Engineer: The target is a Dabb family protein from Acidimicrobiia, or possibly one domain of it: MIHHVVMFRFRDGVTDDQVTGMHRAITAMPDAIDTIVEYRCGADLDLTDGTWDYALVGSFRTWDDYEVYRDHPVHQSILSDVISPLVAEKARVQFET

The starting binder is this nanobody: QVQLQESGGGLVQAGGSLRLSCTYSGQFFSLYSFGWFRQAPGKERETVATIRGIDLKTQYADAVKGRFTISRDNAKDTVYLEMNSLKPEDTAVYYCASLFLPIRGGEFDNWGQGTQVTVSS

Co-folded model of the target and the binder:
């Protein structure tokens, strides 16, 4: 099982309504991309110092299935039209279990 | 929260043309699939034409192929139905509908109020 983990920091001036719109688009992605086994995402709880603003975890059976997701037109359109305008920084890690 | 507004319906003679417009007032227009549907009195609502979000693939009902064209203008957040060579059997209320993302087998879940098209013989 391949796990793809991403964290975001938002640009200055990003509003709660913009984050809600982004979250709606991200949570819809499993319905459009069949290779996603599990997809969890959400805004930071704002309970401890030093945390990032948003995270997602996607799970895939194989690396090939992750590559289908990575290159999928729906994923690419959400990245360019929804995520990229709001996000100042990304961090990511990928691991296997 | 997503609003669709149809316009451009009316009365037209057989053989004539009409252009329907559907304005979308929400976010992320380019990600939505749109469709035109119609319902004549006493009949079930039927699909006329669809256009997918993102890849822009179109589909048409057999009864309208070659006569109707669906299109979209991302600059104006508007979907169109160009109707040519109109026939009396095209008489119906035409509805615009949307679906977020091009989901295989997804059902359109957001509907406009409809616009009347009447084709006289």
């Amino acid at each position: 099982m391949i796990h793809h983990v991403v964290m975001f920091r938002f640009r200055d001036g990003v509003t709660d309504d913009q984050v809600t719109g982004m979250h709606r688009a991200i949570t819809a992605m499993p319905d459009a991309i069949d290779t996603i086994v599990e997809y969890r995402c959400g805004a930071d709880l704002d309970l401890t110092d030093g945390t990032w603003d948003y995270a997602l975890v996607g799970s895939f059976r194989t690396w090939d299935d992750y590559e289908v997701y990575r290159d999928h037109p729906v994923h690419q359109s959400i990245l360019s039209d929804v995520i990229s305008p709001l996000v100042a920084e990304k961090a990511r890690v990928q691991f296997e279990t | 929260q997503v609003q669709l507004q149809e316009s451009g319906g009316g009365l037209v003679q057989a053989g004539g043309s009409l252009r329907l417009s559907c304005t979308y007032s929400g976010q992320f227009f380019s990600l939505y699939s749109f469709g035109w549907f119609r319902q004549a009195p006493g009949k079930e609502r039927e699909t006329v034409a669809t256009i997918r979000g993102i890849d822009l693939k179109t589909q048409y009902a057999d009864a309208v192929k070659g006569r109707f064209t669906i299109s979209r203008d991302n600059a104006k957040d508007t979907v169109y139905l160009e109707m040519n060579s109109l026939k009396p059997e095209d008489t119906a209320v035409y509805y615009c509908a949307s679906l977020f993302l091009p989901i295989r087998g997804g059902e359109f879940d957001n509907w406009g109020q409809g616009t009347q098209v009447t084709v006289s013989s």

Where do they meet?

Analyst: On a mostly helical face of the target. The structures are models, and every binding outcome is a prediction drawn from them. Numbering runs sequentially along each chain, without an antibody scheme.

In the binder's CDR1, F28 rests on target G21 and V82, S30 hydrogen-bonds to D81, and L31 touches S77. I54, in CDR2, covers target P73, V74 and S77. From CDR3, F100 meets target A25 and A28, L101 lies against A28, V74 and I78, P102 touches V74, and I103 reaches D31.

Engineer: What does F100L do in the binder's CDR3?

Analyst: It is predicted to bind more tightly and becomes the running best. Leucine keeps the contact with target A28 and trades A25 for R24, while binder L101 picks up target A32. A smaller, still hydrophobic side chain may let the loop settle more comfortably against the helix.

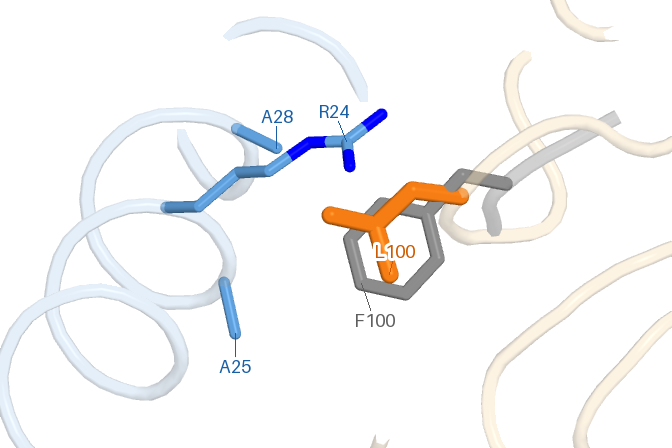
F100L beside target R24, A25 and A28, with the old side chain gray, the new one orange and target residues blue. Dashes in these pictures mark polar contacts in a single prediction; a bond that most other predictions lack is treated as absent in the text.

Engineer: And I54L, in CDR2?

Analyst: That variant is far inferior by the score, so I54 stays. Isoleucine covers target P73, V74 and S77, but with leucine the model cannot place the binder reliably. The two are isomers, which suggests that shape matters here, perhaps isoleucine's branch close to the backbone.

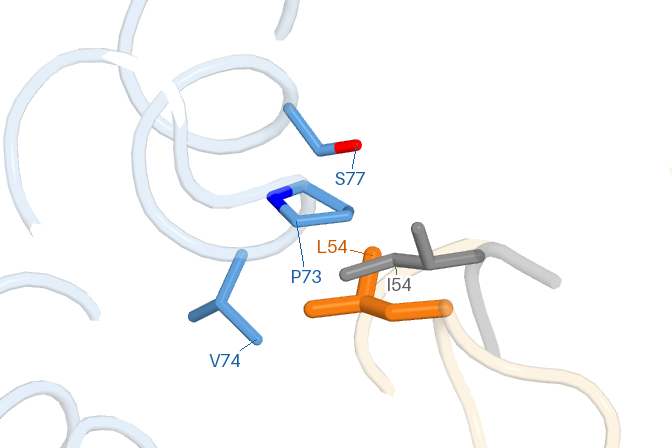
I54L with target P73, V74 and S77.

Engineer: What about the opposite swap in CDR1, L31I?

Analyst: It is superior by the score and joins F100L in the running best. Leucine rests on target S77, whereas isoleucine only grazes A25, S77, I78, D81 and V82. Binder Q27 also gains a hydrogen bond to the backbone of target D17. With such light contacts at position 31, the benefit may come from how CDR1 sits as a whole.

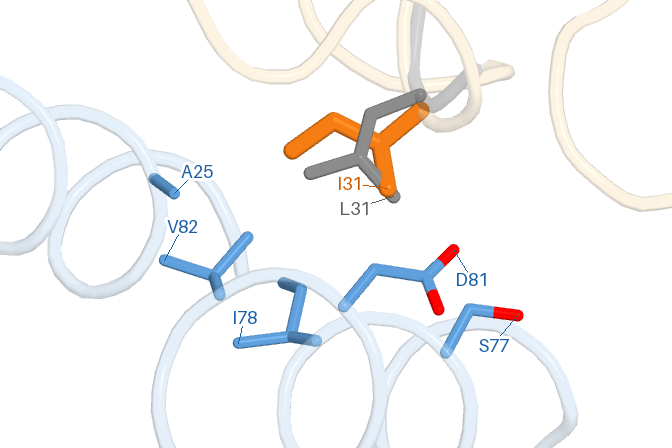
L31I among target A25, S77, I78, D81 and V82.

Engineer: How does L101Y fare in CDR3?

Analyst: Predicted binding is much weaker, and the change is dropped. Leucine lies among target A28, A32, V74 and I78, a hydrophobic patch between helices. Tyrosine yields no dependable model of the complex. Its larger ring may be hard to accommodate with the rest of the binder as it stands.

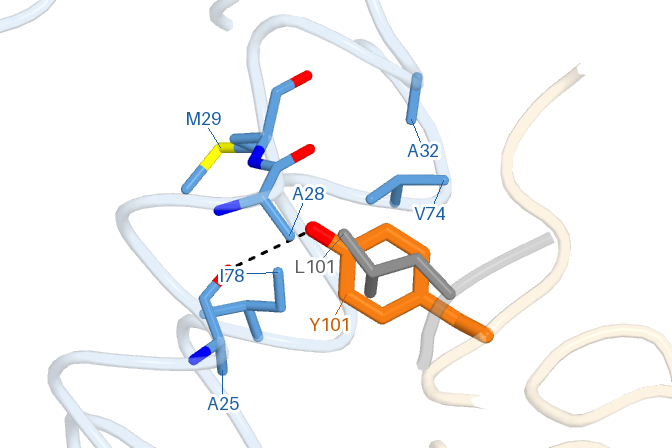
L101Y with target A25, A28, M29, A32, V74 and I78.

Engineer: R52E reverses a charge in CDR2. What follows?

Analyst: The score is essentially unchanged, and the running best keeps R52. Neither side chain makes a lasting contact with the target, which may be why the reversal is tolerated. Binder L101 and I103 both lose touch with target A32, at no evident cost.

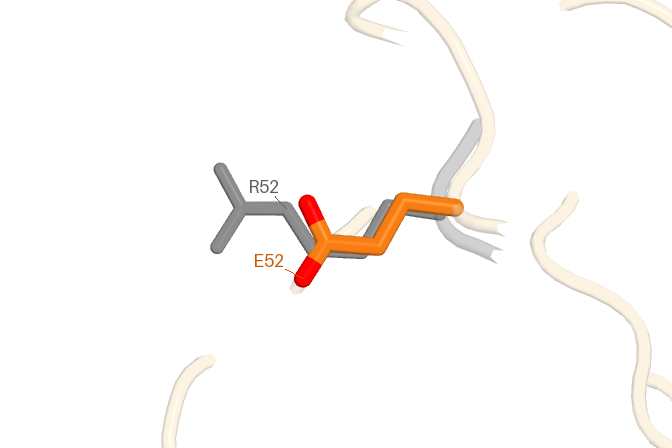
R52E, with no target residue near enough to draw.

Engineer: What happens with I54N?

Analyst: It is predicted to bind far more weakly and is set aside. Asparagine still touches target P73 and V74 but loses S77, while binder I31 settles against target V82. A polar amide is probably a poor partner for proline and valine, which offer it no side-chain hydrogen bonds.

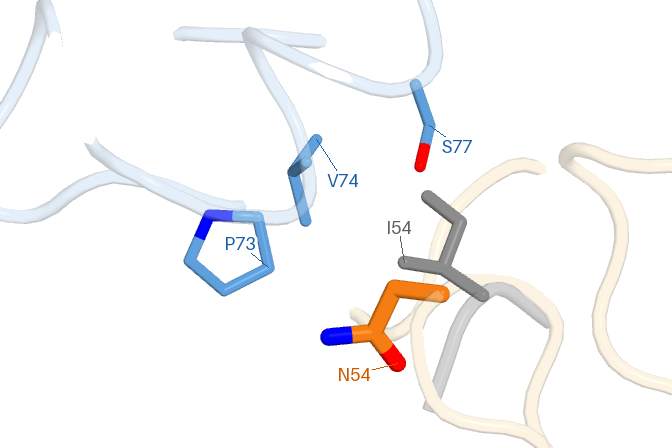
I54N next to target P73, V74 and S77.

Engineer: And I103R, in CDR3?

Analyst: By the score it is inferior, so isoleucine remains. Arginine keeps the contacts with target D31 and A32 and adds a salt bridge to D31, but binder L101 loses target A32. An exposed salt bridge competes with water, and in this setting it may not repay the disturbed packing.

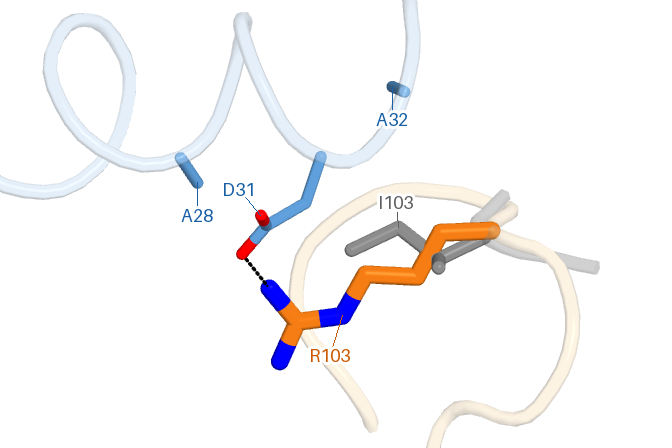
I103R near target A28, D31 and A32.

Engineer: What does I54A give?

Analyst: Weaker predicted binding, though the drop is smaller than with leucine or asparagine. Alanine holds target P73 and V74 and loses S77, and binder I31 gains target V82. Those are the same contacts as with asparagine, so they cannot explain the gap. Perhaps a methyl group just underfills the spot, without bringing in polarity or an awkward shape. I54 is retained.

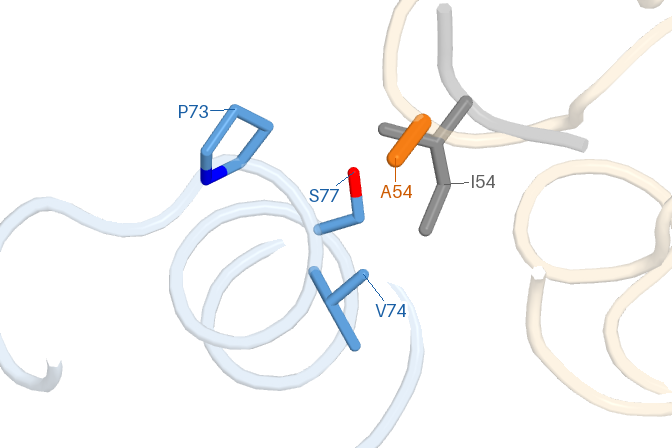
I54A alongside target P73, V74 and S77.

Engineer: Suppose I31L, L100F and I103R come together?

Analyst: The variant is far inferior by the score and is not kept. The model gives no trustworthy arrangement to compare with I31 near target S77, L100 on R24 and A28, or I103 on D31 and A32. The set undoes both accepted changes and adds one that is unfavorable alone, but the loss cannot be apportioned.

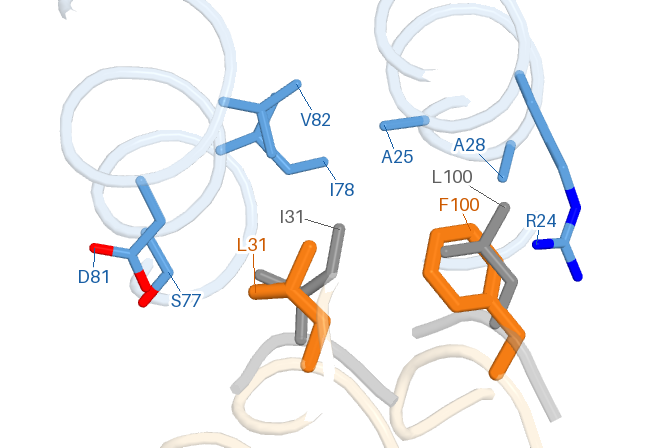
I31L and L100F with target R24, A25, A28, S77, I78, D81 and V82.

Engineer: What if I103G removes that side chain?

Analyst: Predicted binding becomes much weaker, so the running best stands. Where isoleucine lies against target D31 and A32, glycine only brushes D31. Binder L101 also loses target A32, and P102 loses V74. Less packing and a more flexible backbone probably loosen this stretch of CDR3.

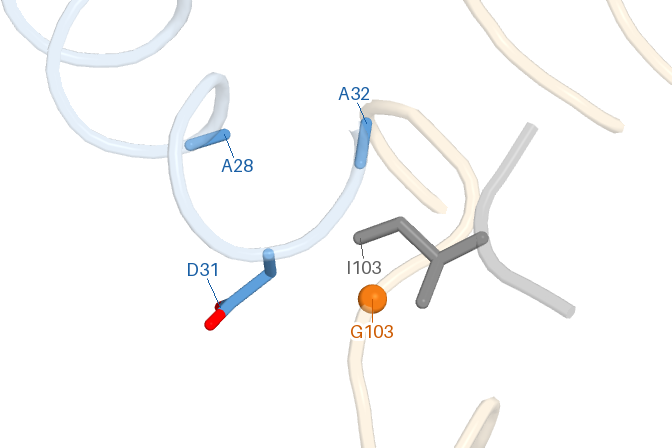
I103G beside target A28, D31 and A32.

Engineer: How about Q27S, in CDR1?

Analyst: It comes out inferior by the score, and Q27 stays. Glutamine hydrogen-bonds to the backbone of target D17, while serine makes no persistent contact and is presumably too short to reach. Binder L101 and I103 lose target A32 too, although R52E shows that loss without a penalty.

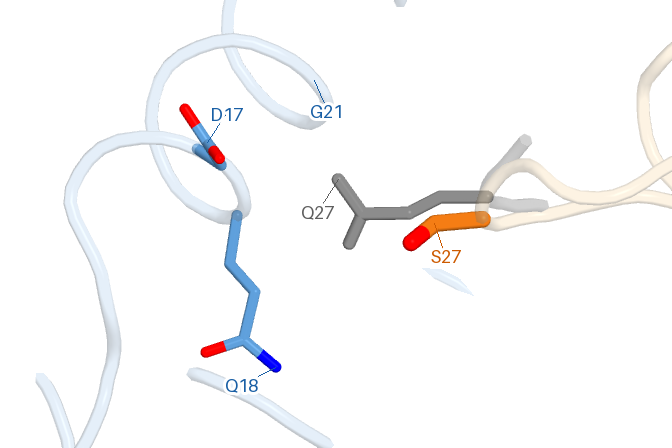
Q27S with target D17, Q18 and G21.

Engineer: What do R52E, L101Y and I103R do together?

Analyst: This variant is predicted to bind more tightly, and all three changes enter the running best. Y101 keeps leucine's partners, target A28, A32, V74 and I78, and extends to A25 and M29, hydrogen-bonding to the backbone of both. R103 adds target A28 to D31 and A32. E52 still makes no lasting contact.

Elsewhere, binder F28 gains target L86, I31 gains V82, and R104 forms a backbone-to-backbone hydrogen bond with target D31. Binder Q27 loses its bond to target D17, L100 loses A28, and P102 loses V74.

Singly, these changes are neutral or unfavorable, so none can claim the gain. Together they may reseat CDR3 so that tyrosine's ring fits the hydrophobic patch and its hydroxyl finds backbone partners.

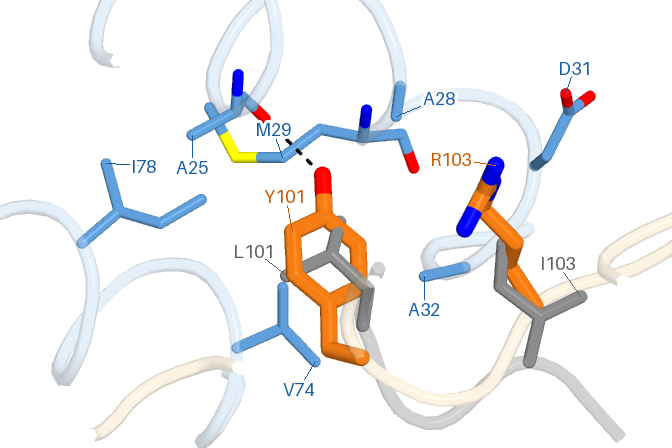
L101Y and I103R with target A25, A28, M29, D31, A32, V74 and I78.

Engineer: What does F28H do in CDR1?

Analyst: It is far inferior by the score and is discarded. Phenylalanine sits against target G21, M22, V82 and L86, whereas histidine leaves the binder's placement uncertain. That nonpolar surface, with glycine leaving room for a ring, probably suits phenylalanine better than a smaller, polar imidazole.

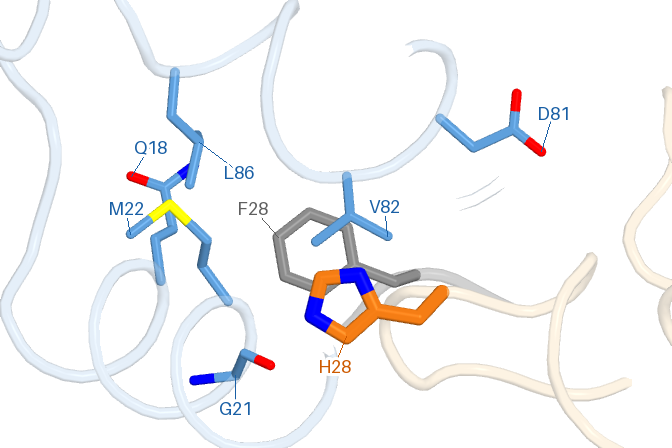
F28H among target Q18, G21, M22, D81, V82 and L86.

Engineer: And L100F alone, on the current running best?

Analyst: It is predicted to bind much more weakly, so L100 stays. Leucine touches target R24, and with phenylalanine no reliable complex emerges. The starting design accommodates this ring, though less favorably than leucine. The neighboring Y101 may now leave it even less room.

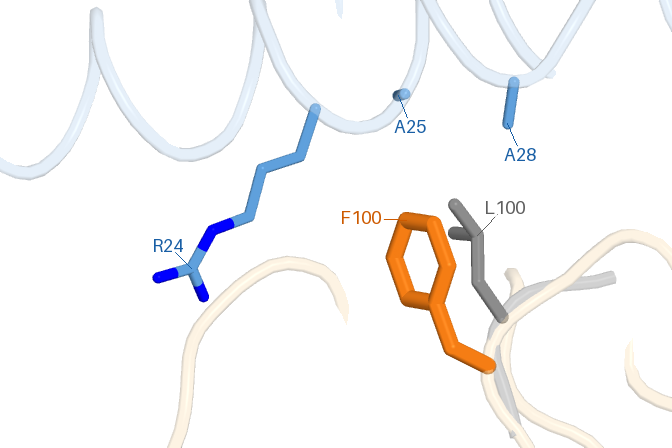
L100F near target R24, A25 and A28.

Engineer: What comes of G53A, in CDR2?

Analyst: Tighter predicted binding, and it is carried into the running best. Neither glycine nor alanine has a sustained contact with the target, so the contacts do not explain the gain. Alanine restricts the backbone and might steady the adjacent I54, but that is conjecture.

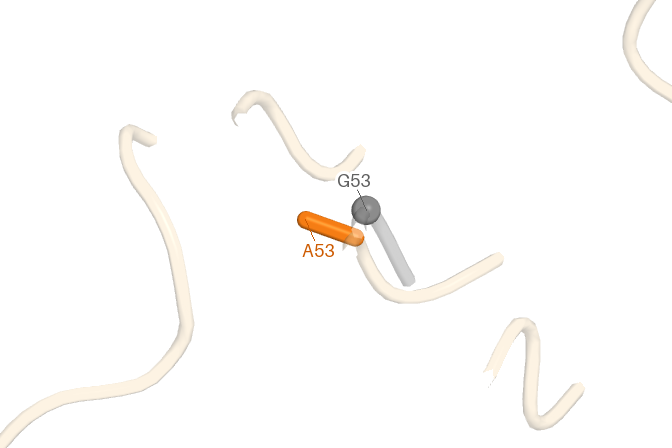
G53A, with no target residue close enough to show.

Engineer: How do L100W, R103K and R104K fare as a set?

Analyst: By the score they are far inferior, and none is kept. In the running best, L100 touches target R24, and R103 lies along A28, D31 and A32. R104 has its backbone bond to target D31, plus salt bridges to D31 and D34. The variant has no convincing bound model. Tryptophan may crowd the helix, and lysine lacks arginine's broad hydrogen-bonding group, but their effects cannot be separated.

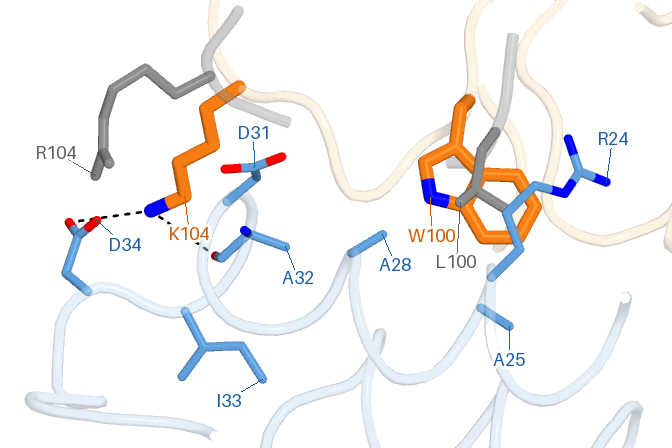
L100W and R104K with target R24, A25, A28, D31, A32, I33 and D34.

Engineer: And F28S with I31L and Y101L?

Analyst: Predicted binding is far weaker, leaving the running best as it is. The set replaces F28 on target G21, V82 and L86, I31 on S77 and V82, and Y101 between the helices. The resulting binder cannot be positioned with confidence. Losing two rings and tyrosine's hydrogen bonds is a plausible cause, though no single change is isolated.

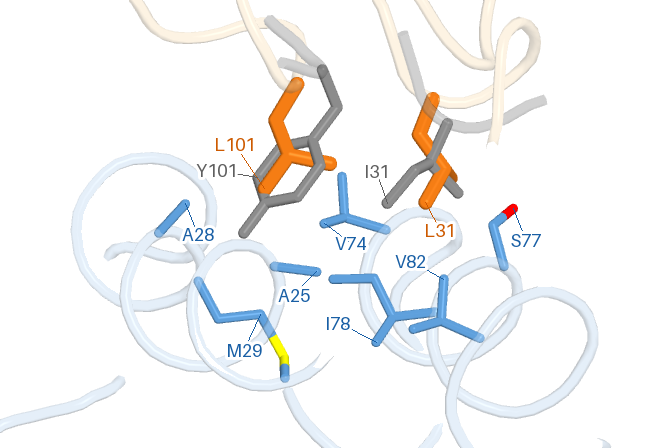
Y101L and I31L with target A25, A28, M29, V74, S77, I78 and V82.

Engineer: What about R103G?

Analyst: It is much inferior by the score, and R103 remains. Arginine's contacts with target A28, D31 and A32 shrink to a glancing touch on D31. Binder R104 loses its backbone bond to target D31, F28 loses L86, and I31 loses S77, although Q27 regains its bond to D17. As with I103G, the loop seems to need a substantial side chain here.

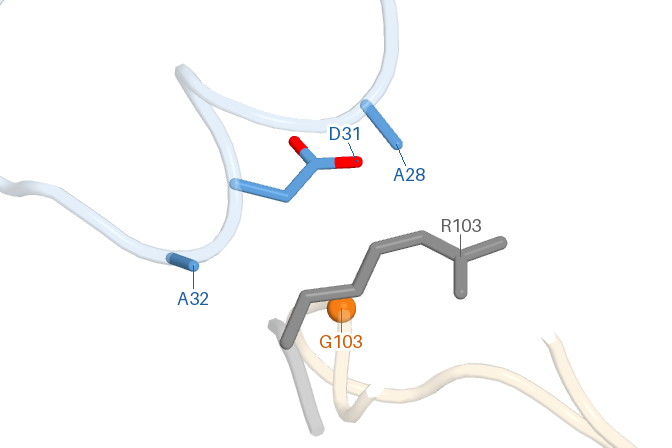
R103G beside target A28, D31 and A32.

Engineer: What does I54D do?

Analyst: The variant is predicted to bind far more weakly and is not adopted. Isoleucine's packing against target P73, V74 and S77 gives way to an unresolved binding arrangement. Pressing a carboxylate onto this largely nonpolar spot would probably strip away its water with little in return.

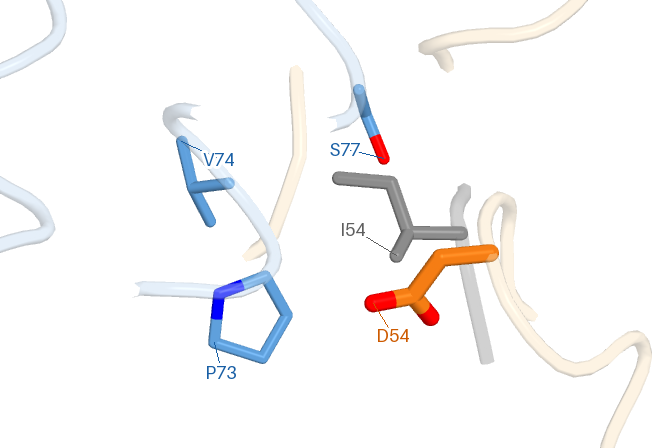
I54D with target P73, V74 and S77.

Engineer: Which design is best overall?

Analyst: The one carrying L31I, R52E, G53A, F100L, L101Y and I103R. It is far superior to the start by the score, and its interface is modeled with confidence: QVQLQESGGGLVQAGGSLRLSCTYSGQFFSIYSFGWFRQAPGKERETVATIEAIDLKTQYADAVKGRFTISRDNAKDTVYLEMNSLKPEDTAVYYCASLLYPRRGGEFDNWGQGTQVTVSS

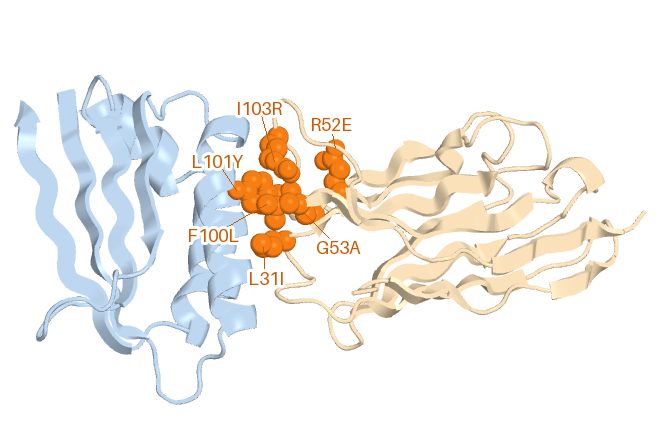
The final complex, with the target pale blue, the binder pale orange and side chains that differ from the start as orange spheres.

Engineer: So what does this target want from a binder?

Analyst: The predictions favor closely fitted hydrophobic side chains on its helices, with polar contacts around them. Binder F28 supplies a nonpolar ring for target G21, V82 and L86. Isoleucine is preferred to leucine at binder 31, against target S77 and V82, and to every alternative tried at 54, against P73, V74 and S77. Leucine suits position 100, beside target R24.

Binder Y101 spans the patch between the helices and bonds to the backbone of target A25 and M29, but it is favored only in company with E52 and R103. R103 lies along target A28, D31 and A32, while R104 pairs with the acidic D31 and D34. At the rim, binder S30 bonds to target D81, and Q27, finally resting on Q18, is preferred to serine. Alanine is favored over glycine at 53 without lasting target contact.

The predictions argue against histidine at binder 28, an aromatic ring at 100, glycine at 103, and polar, undersized or differently branched side chains at 54. They also caution against judging changes at 101 and 103 one at a time.